# Reading the interface of a nanobody against glutaredoxin 1

The starting design is a nanobody modelled against glutaredoxin 1 (Grx1), with its CDR2 loop lying across the target's β-sheet and CDR1 and CDR3 reaching toward neighboring helices. All structures and binding effects described here come from computation rather than measurement.

Target sequence: MFTVIFGRPGCPYCVRAKELAERLKEQRDDFDFRYVDIHAEGITKADLEKTVGKPVETVPQIFVDEKHIGGCTDFEAYVKEHQLLQ

Starting nanobody: EVQLVESGGGLVQPGGSLRLSCAASGFTSRLWVLGWFRQAPGQEREFVALIKIVFRRTDYSDSARGRFTISRDNAKNTVYLQMNSLKPEDTGVYFCAASRNPRASRREEFYYWGQGTQVTVSS

Computed backbone of the complex, before any changes:
Amino acid sequence: MFTVIFGRPGCPYCVRAKELAERLKEQRDDFDFRYVDIHAEGITKADLEKTVGKPVETVPQIFVDEKHIGGCTDFEAYVKEHQLLQ
Amino acid sequence: EVQLVESGGGLVQPGGSLRLSCAASGFTSRLWVLGWFRQAPGQEREFVALIKIVFRRTDYSDSARGRFTISRDNAKNTVYLQMNSLKPEDTGVYFCAASRNPRASRREEFYYWGQGTQVTVSS
Repeated sequence: MFTVIFGRPGCPYCVRAKELAERLKEQRDDFDFRYVDIHAEGITKADLEKTVGKPVETVPQIFVDEKHIGGCTDFEAYVKEHQLLQ
Repeated sequence: EVQLVESGGGLVQPGGSLRLSCAASGFTSRLWVLGWFRQAPGQEREFVALIKIVFRRTDYSDSARGRFTISRDNAKNTVYLQMNSLKPEDTGVYFCAASRNPRASRREEFYYWGQGTQVTVSS
């Protein structure tokens, strides 16, 4: 299971989502993730919209095994729904 | 500007192996997908293999799966295609391709292309 989080500096939801992914990595041998700082990597809103496949107004934007899950609260719901943490 | 330069093509007997290399130069910092396409005479370029760097995924065409291996050397901005068990139908010009779209998979999503290297498989 590989998760990608697109985020930016100064984004509390990006920090919250990243911290959840870090907890998952600590507790699961089958989980890894990548945090992508869109400013540092020069990823524009238009680039991110192509990646997501629809208009994007906010960060973070989170993918689990290339499936778009949504933002931070969607990721938290995904983790709970699939019982990924003990 | 991005330049892609392929090497390693040649003539090989059926059942043989070749290793293609693609060196990327210029402004390469956001090339998120690297791959190989091939073109036989009178055909369109067809997908062979790709690496999605951000998503840590490799994909192969049905004809390549099990025989070809795509790999990348991060330190050298180089992508490779190891081609084993080559068949006459693998003959064609092999093109390195790159995209700044992290999810690129279709030919139309690859914006940067090399000039190609000829691979000929015949007895």

Residues are numbered sequentially along each chain, not by an antibody convention. Each round tests a variant of the incumbent, the best design so far.

## Round 1: F55H

Binder Phe55, in CDR2, rests against target Val4, Phe6, Thr51, Phe63 and Glu66. With F55H in place, the binder is predicted to fall far short of the incumbent. No reliable pose emerges. Histidine is smaller and more polar, and probably suits this largely hydrophobic patch poorly.

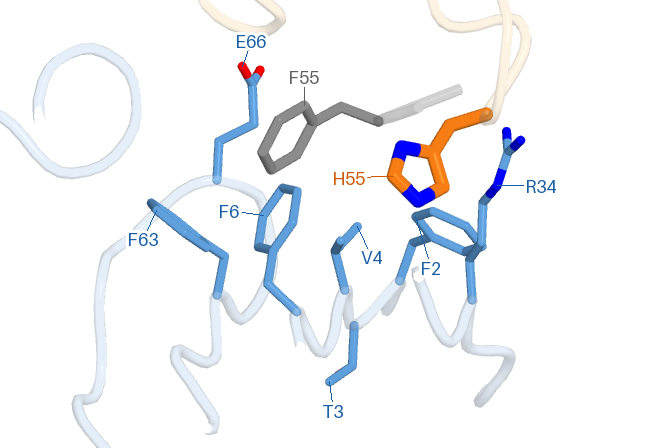
F55H laid onto the earlier pose, with the old side chain gray, the new one orange, and target residues including Val4, Phe6 and Phe63 blue. These views use one predicted model apiece and draw its polar contacts as dashes; the discussion ignores those that don't recur across predictions.

## Round 2: R56G

In CDR2, Arg56 lies against target Phe2 and forms a salt bridge with Asp32. It seems that R56G is highly unfavorable to predicted binding. The variant cannot be placed with confidence. Glycine removes the side chain and frees the backbone, which may loosen the loop.

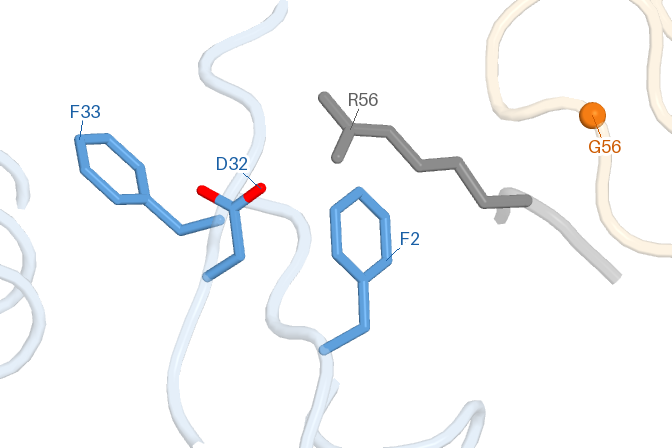
R56G laid onto the earlier pose, near target Phe2 and Asp32.

## Round 3: W32K

Trp32 of CDR1 contacts target Glu41. When introduced into this binder, W32K severely impairs modelled binding. No dependable pose is found. Lysine could in principle pair with glutamate, but its charge apparently cannot replace the broad indole ring.

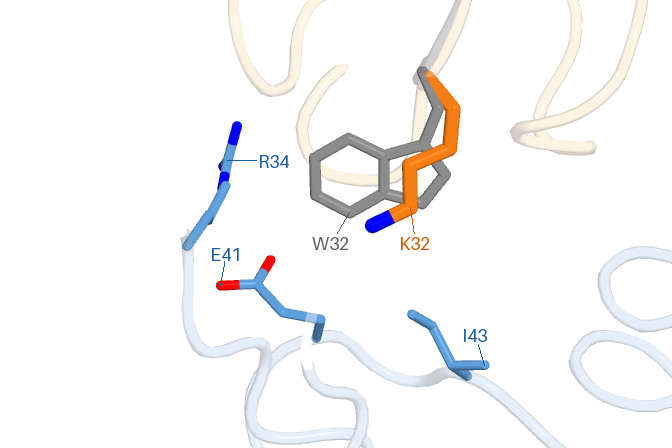
W32K laid onto the earlier pose, near target Arg34, Glu41 and Ile43.

## Round 4: R56Y

This swap puts a ring in place of binder Arg56, the partner of target Phe2 and Asp32. Taken on its own, R56Y appears to disfavor binding in the model.

Tyr56 meets target Phe2 and Arg34, and the salt bridge is gone. Binder Trp32 and Pro102 gain contacts, but Phe55 loses target Phe6 and Thr51, suggesting that the rigid ring unseats its neighbor.

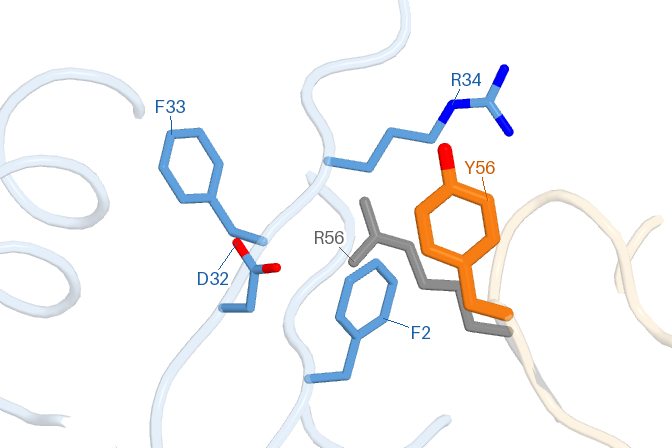
R56Y beside target Phe2, Asp32 and Arg34.

## Round 5: R30N and F55R

Arg30 of CDR1 touches target Glu41 and Gly42, hydrogen-bonding to the latter's backbone, while binder Phe55 covers the hydrophobic patch. The R30N/F55R mutant is expected to bind far less avidly than the incumbent. It has no trustworthy pose. Burying a charge at position 55 is a plausible cause, although the swaps cannot be judged separately.

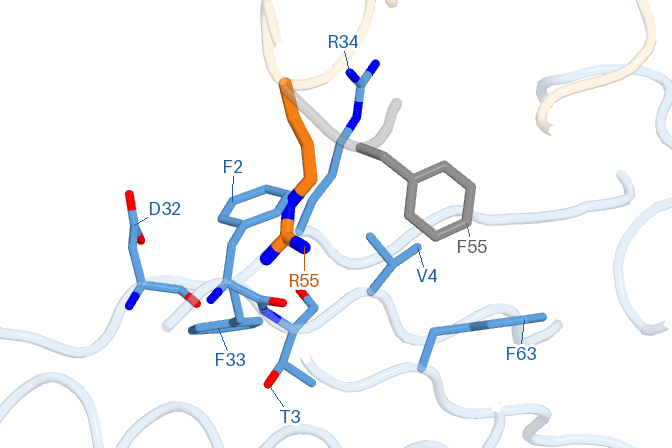
F55R laid onto the earlier pose, near target Val4, Arg34 and Phe63.

## Round 6: K52L

Lys52 of CDR2 forms a salt bridge with target Glu66. With K52L in place, the binder roughly matches the incumbent in predicted binding.

Leu52 makes no lasting contact, while binder Trp32 gains target Ile43. The salt bridge seems dispensable here, perhaps because binder Arg57 also pairs with Glu66. The starting design remains the incumbent.

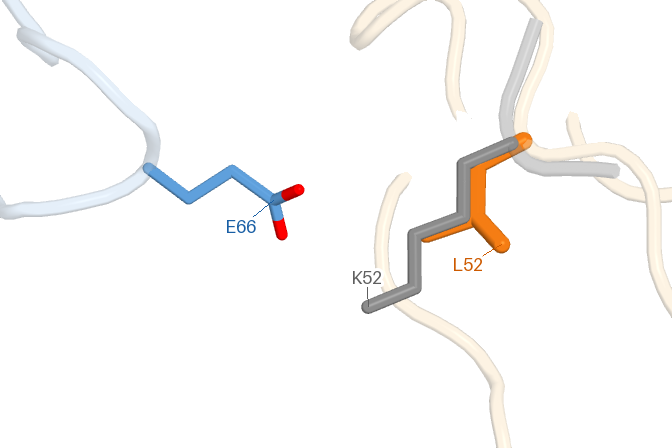
K52L near target Glu66.

## Round 7: V54I

Val54 of CDR2 touches target Val4. It seems that V54I is favorable to predicted binding, and the variant becomes the incumbent.

Ile54 keeps Val4 and reaches target Phe6 and Val36, while binder Pro102 gains target Thr51. The extra carbon probably fills space above the sheet while preserving valine's β-branched shape.

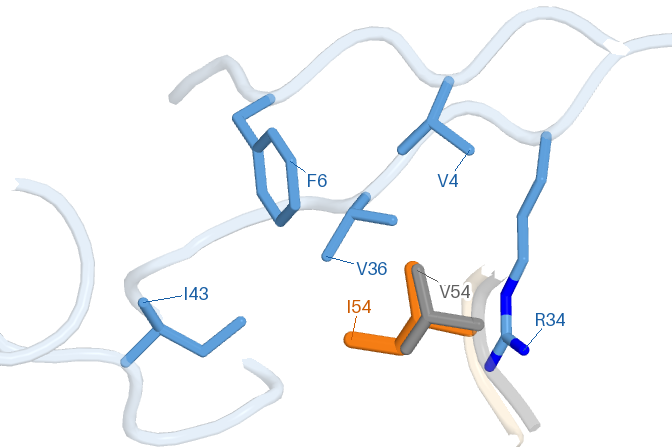
V54I among target Val4, Phe6 and Val36.

## Round 8: I53V and I54V

The backbone of binder Ile53 hydrogen-bonds to target Arg34, and binder Ile54 covers Val4, Phe6 and Val36. When introduced together, I53V and I54V impair computed binding, so both isoleucines stay.

Val53 only grazes Arg34, and Val54 retains just Val4. Undoing the previous swap could account for the decline, leaving the effect of I53V uncertain.

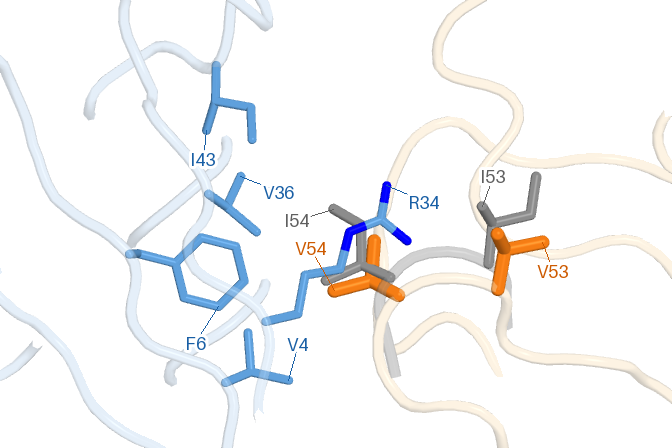
I53V and I54V near target Val4, Phe6, Arg34 and Val36.

## Round 9: K52H

Binder Lys52 still pairs with target Glu66. Taken on its own, K52H appears to disfavor modelled binding, and lysine is kept.

His52 has no steady partner. Binder Trp32 loses target Glu41, binder Pro102 loses Thr51, and binder Arg103 moves its hydrogen bond from the backbone of target Thr51 to that of Lys50. Since leucine gave up the salt bridge without evident cost, these wider shifts are the likelier explanation.

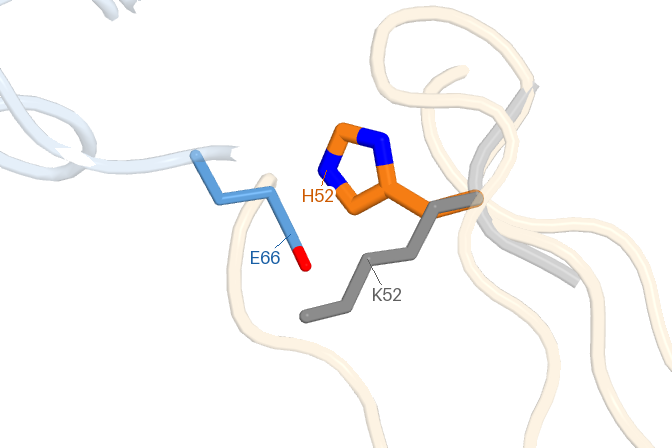
K52H near target Glu66.

## Round 10: R30S and R57S

Binder Arg30 now touches target Gly42, and Arg57 of CDR2 lies against Glu66 in a salt bridge. The R30S/R57S mutant is expected to bind more avidly than the incumbent, and replaces it.

Ser30 hydrogen-bonds to target Glu41 through both backbone and side chain, and Ser57 hydrogen-bonds to Glu66. Binder Ser29 gains target Glu41 and binder Leu31 gains Phe6 and Ile43, although the binder's Trp32, Phe55 and Arg103 lose some packing. Small polar side chains may let the loops settle closer, but neither swap can be credited alone.

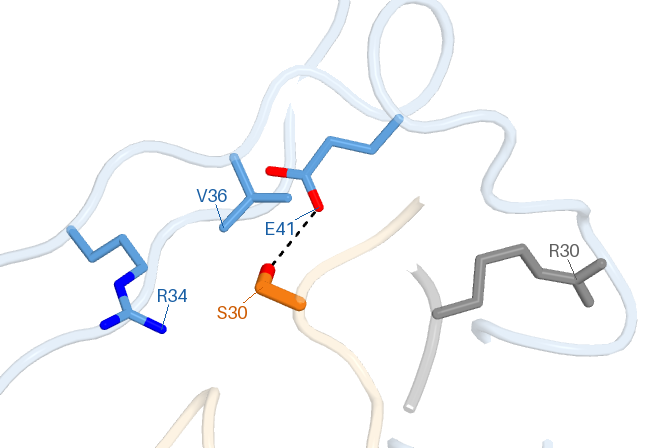
R30S near target Arg34, Val36 and Glu41, with the old binder laid onto the new pose.

## Round 11: N101I

Asn101 of CDR3 only brushes target Lys50, in a helix. With N101I in place, the binder is predicted to outperform the incumbent, and the swap is carried forward.

Ile101 nestles against Lys50, probably using the hydrocarbon stretch of the lysine side chain. Binder Trp32 gains target Glu41 and Ile43, and binder Ile54 gains Arg34, while Ser29 and Ser30 of CDR1 release Glu41.

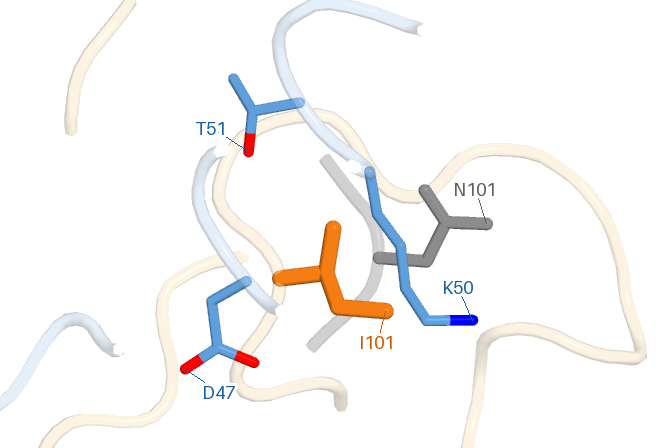
N101I beside target Asp47, Lys50 and Thr51.

## Round 12: I101V

This swap shortens binder Ile101, which rests on target Lys50. In the model, I101V seems strongly unfavorable to binding.

Val101 makes no persistent contact, and the recent gains at binder Trp32 and Ile54 disappear, although Ser30 and Leu31 pick up contacts. Hydrophobicity alone seems insufficient without the length to reach Lys50.

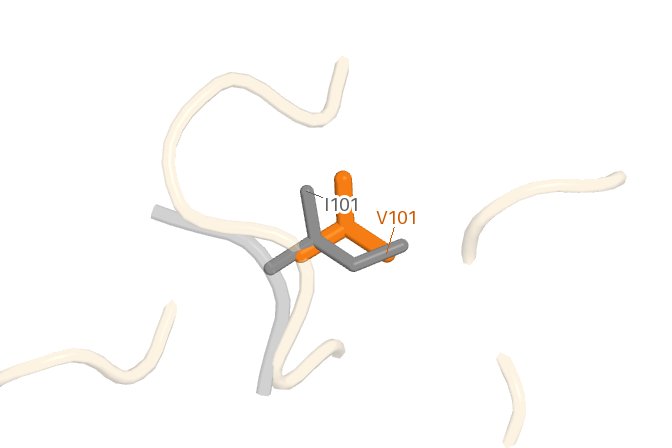
I101V, with the old binder laid onto the new pose and no target residue close enough to draw.

## Round 13: R56D

Here the charge is reversed at binder Arg56, which touches target Phe2 and pairs with Asp32. When introduced into this binder, R56D has essentially no effect on predicted binding. The incumbent keeps arginine.

Asp56 merely skims target Phe2 and Arg34, and binder Ile54 trades its packing against Arg34 for a backbone hydrogen bond. The salt bridge therefore looks unnecessary here. Glycine and tyrosine, tested in an earlier design, may instead have disturbed the loop's shape.

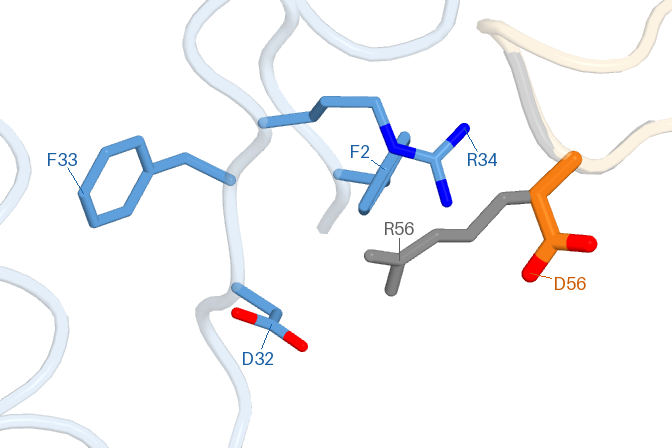
R56D near target Phe2, Asp32 and Arg34.

## Round 14: F55N

Binder Phe55 sits against target Val4, Phe6, Thr51, Phe63 and Glu66. Taken on its own, F55N appears to disfavor computed binding sharply. No convincing pose remains, presumably because a small polar amide cannot cover this nonpolar surface.

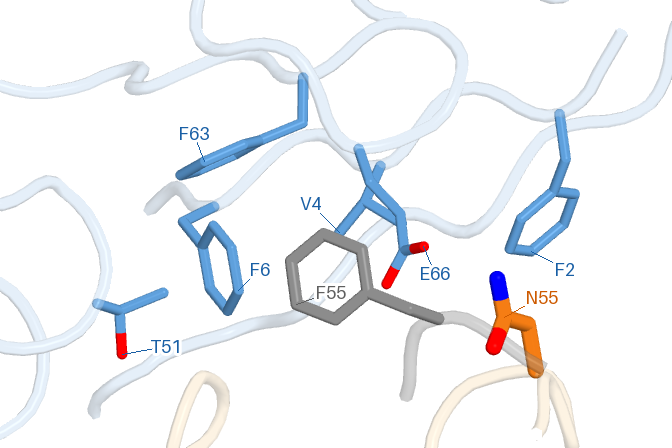
F55N laid onto the earlier pose, near target Val4, Phe6 and Phe63.

## Round 15: F55Y

This swap adds a hydroxyl to binder Phe55 in the same patch. The F55Y mutant is expected to bind far less avidly than the incumbent. Its placement is uncertain, but the result suggests that the site lacks either room or a hydrogen-bond partner for the hydroxyl.

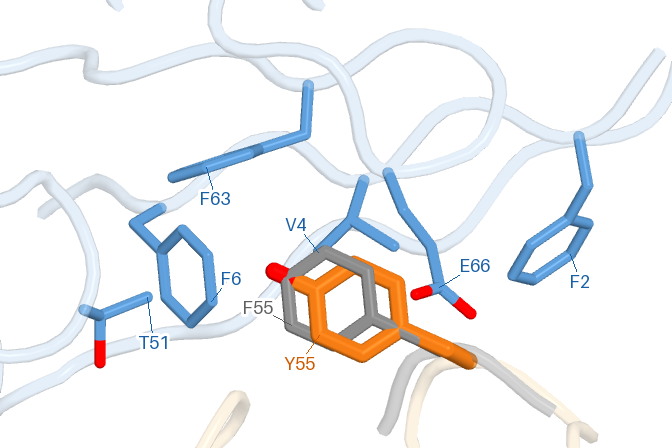
F55Y laid onto the earlier pose, near target Phe6, Thr51 and Phe63.

## Round 16: Y111T

Tyr111 of CDR3 makes only glancing contact with target Lys50. With Y111T in place, the binder is predicted to underperform the incumbent by a wide margin.

Thr111 has no stable target contact. Binder Trp32 loses target Glu41 and Ile43, and binder Ile54 loses Val4, while Ser29 and Ser30 of CDR1 return to Glu41. The tyrosine's own contact hardly explains so large an effect; it may support the conformation of CDR3.

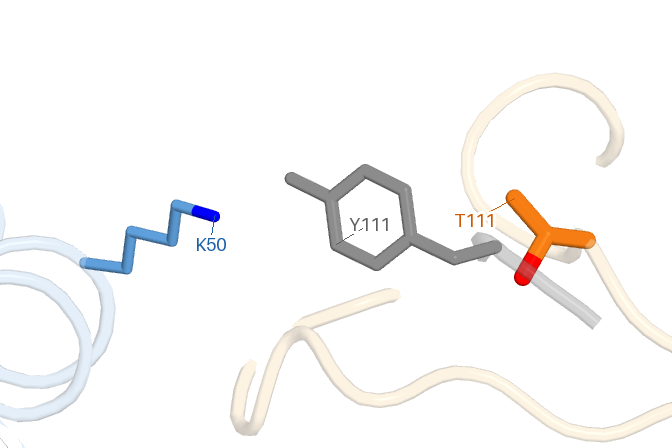
Y111T near target Lys50.

## What Grx1 wants from a binder

The best design in the series is the incumbent from round 11. It carries R30S, V54I, R57S and N101I, has a confidently modelled interface, and is predicted to bind far better than the start.

Final nanobody: EVQLVESGGGLVQPGGSLRLSCAASGFTSSLWVLGWFRQAPGQEREFVALIKIIFRSTDYSDSARGRFTISRDNAKNTVYLQMNSLKPEDTGVYFCAASRIPRASRREEFYYWGQGTQVTVSS

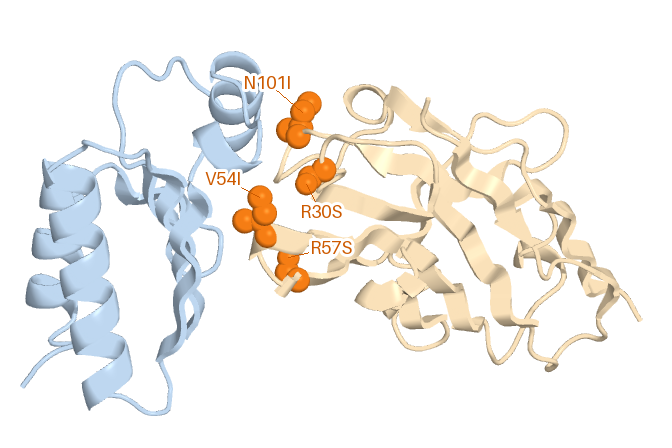
The final complex, with Grx1 pale blue, the binder pale orange, and side chains that differ from the start as orange spheres.

The predictions favor a closely fitted hydrophobic center, with binder Ile54 and Phe55 covering the target sheet around Val4, Phe6, Val36 and Phe63, beside the backbone hydrogen bond from binder Ile53 to target Arg34. On the flanks, they favor tryptophan at binder position 32, against target Glu41 and Ile43, and isoleucine at 101, long enough to reach target Lys50. Binder Pro102 and Arg103 add contacts around target Thr51, though neither is varied.

Salt bridges appear to matter less. Serines at binder positions 30 and 57 are favored as a pair over arginines, position 52 tolerates leucine, and position 56 tolerates aspartate. The predictions argue against replacing binder Phe55, even with tyrosine, and against lysine at 32, histidine at 52, glycine or tyrosine at 56, valine at 101, and threonine in place of the seemingly peripheral Tyr111.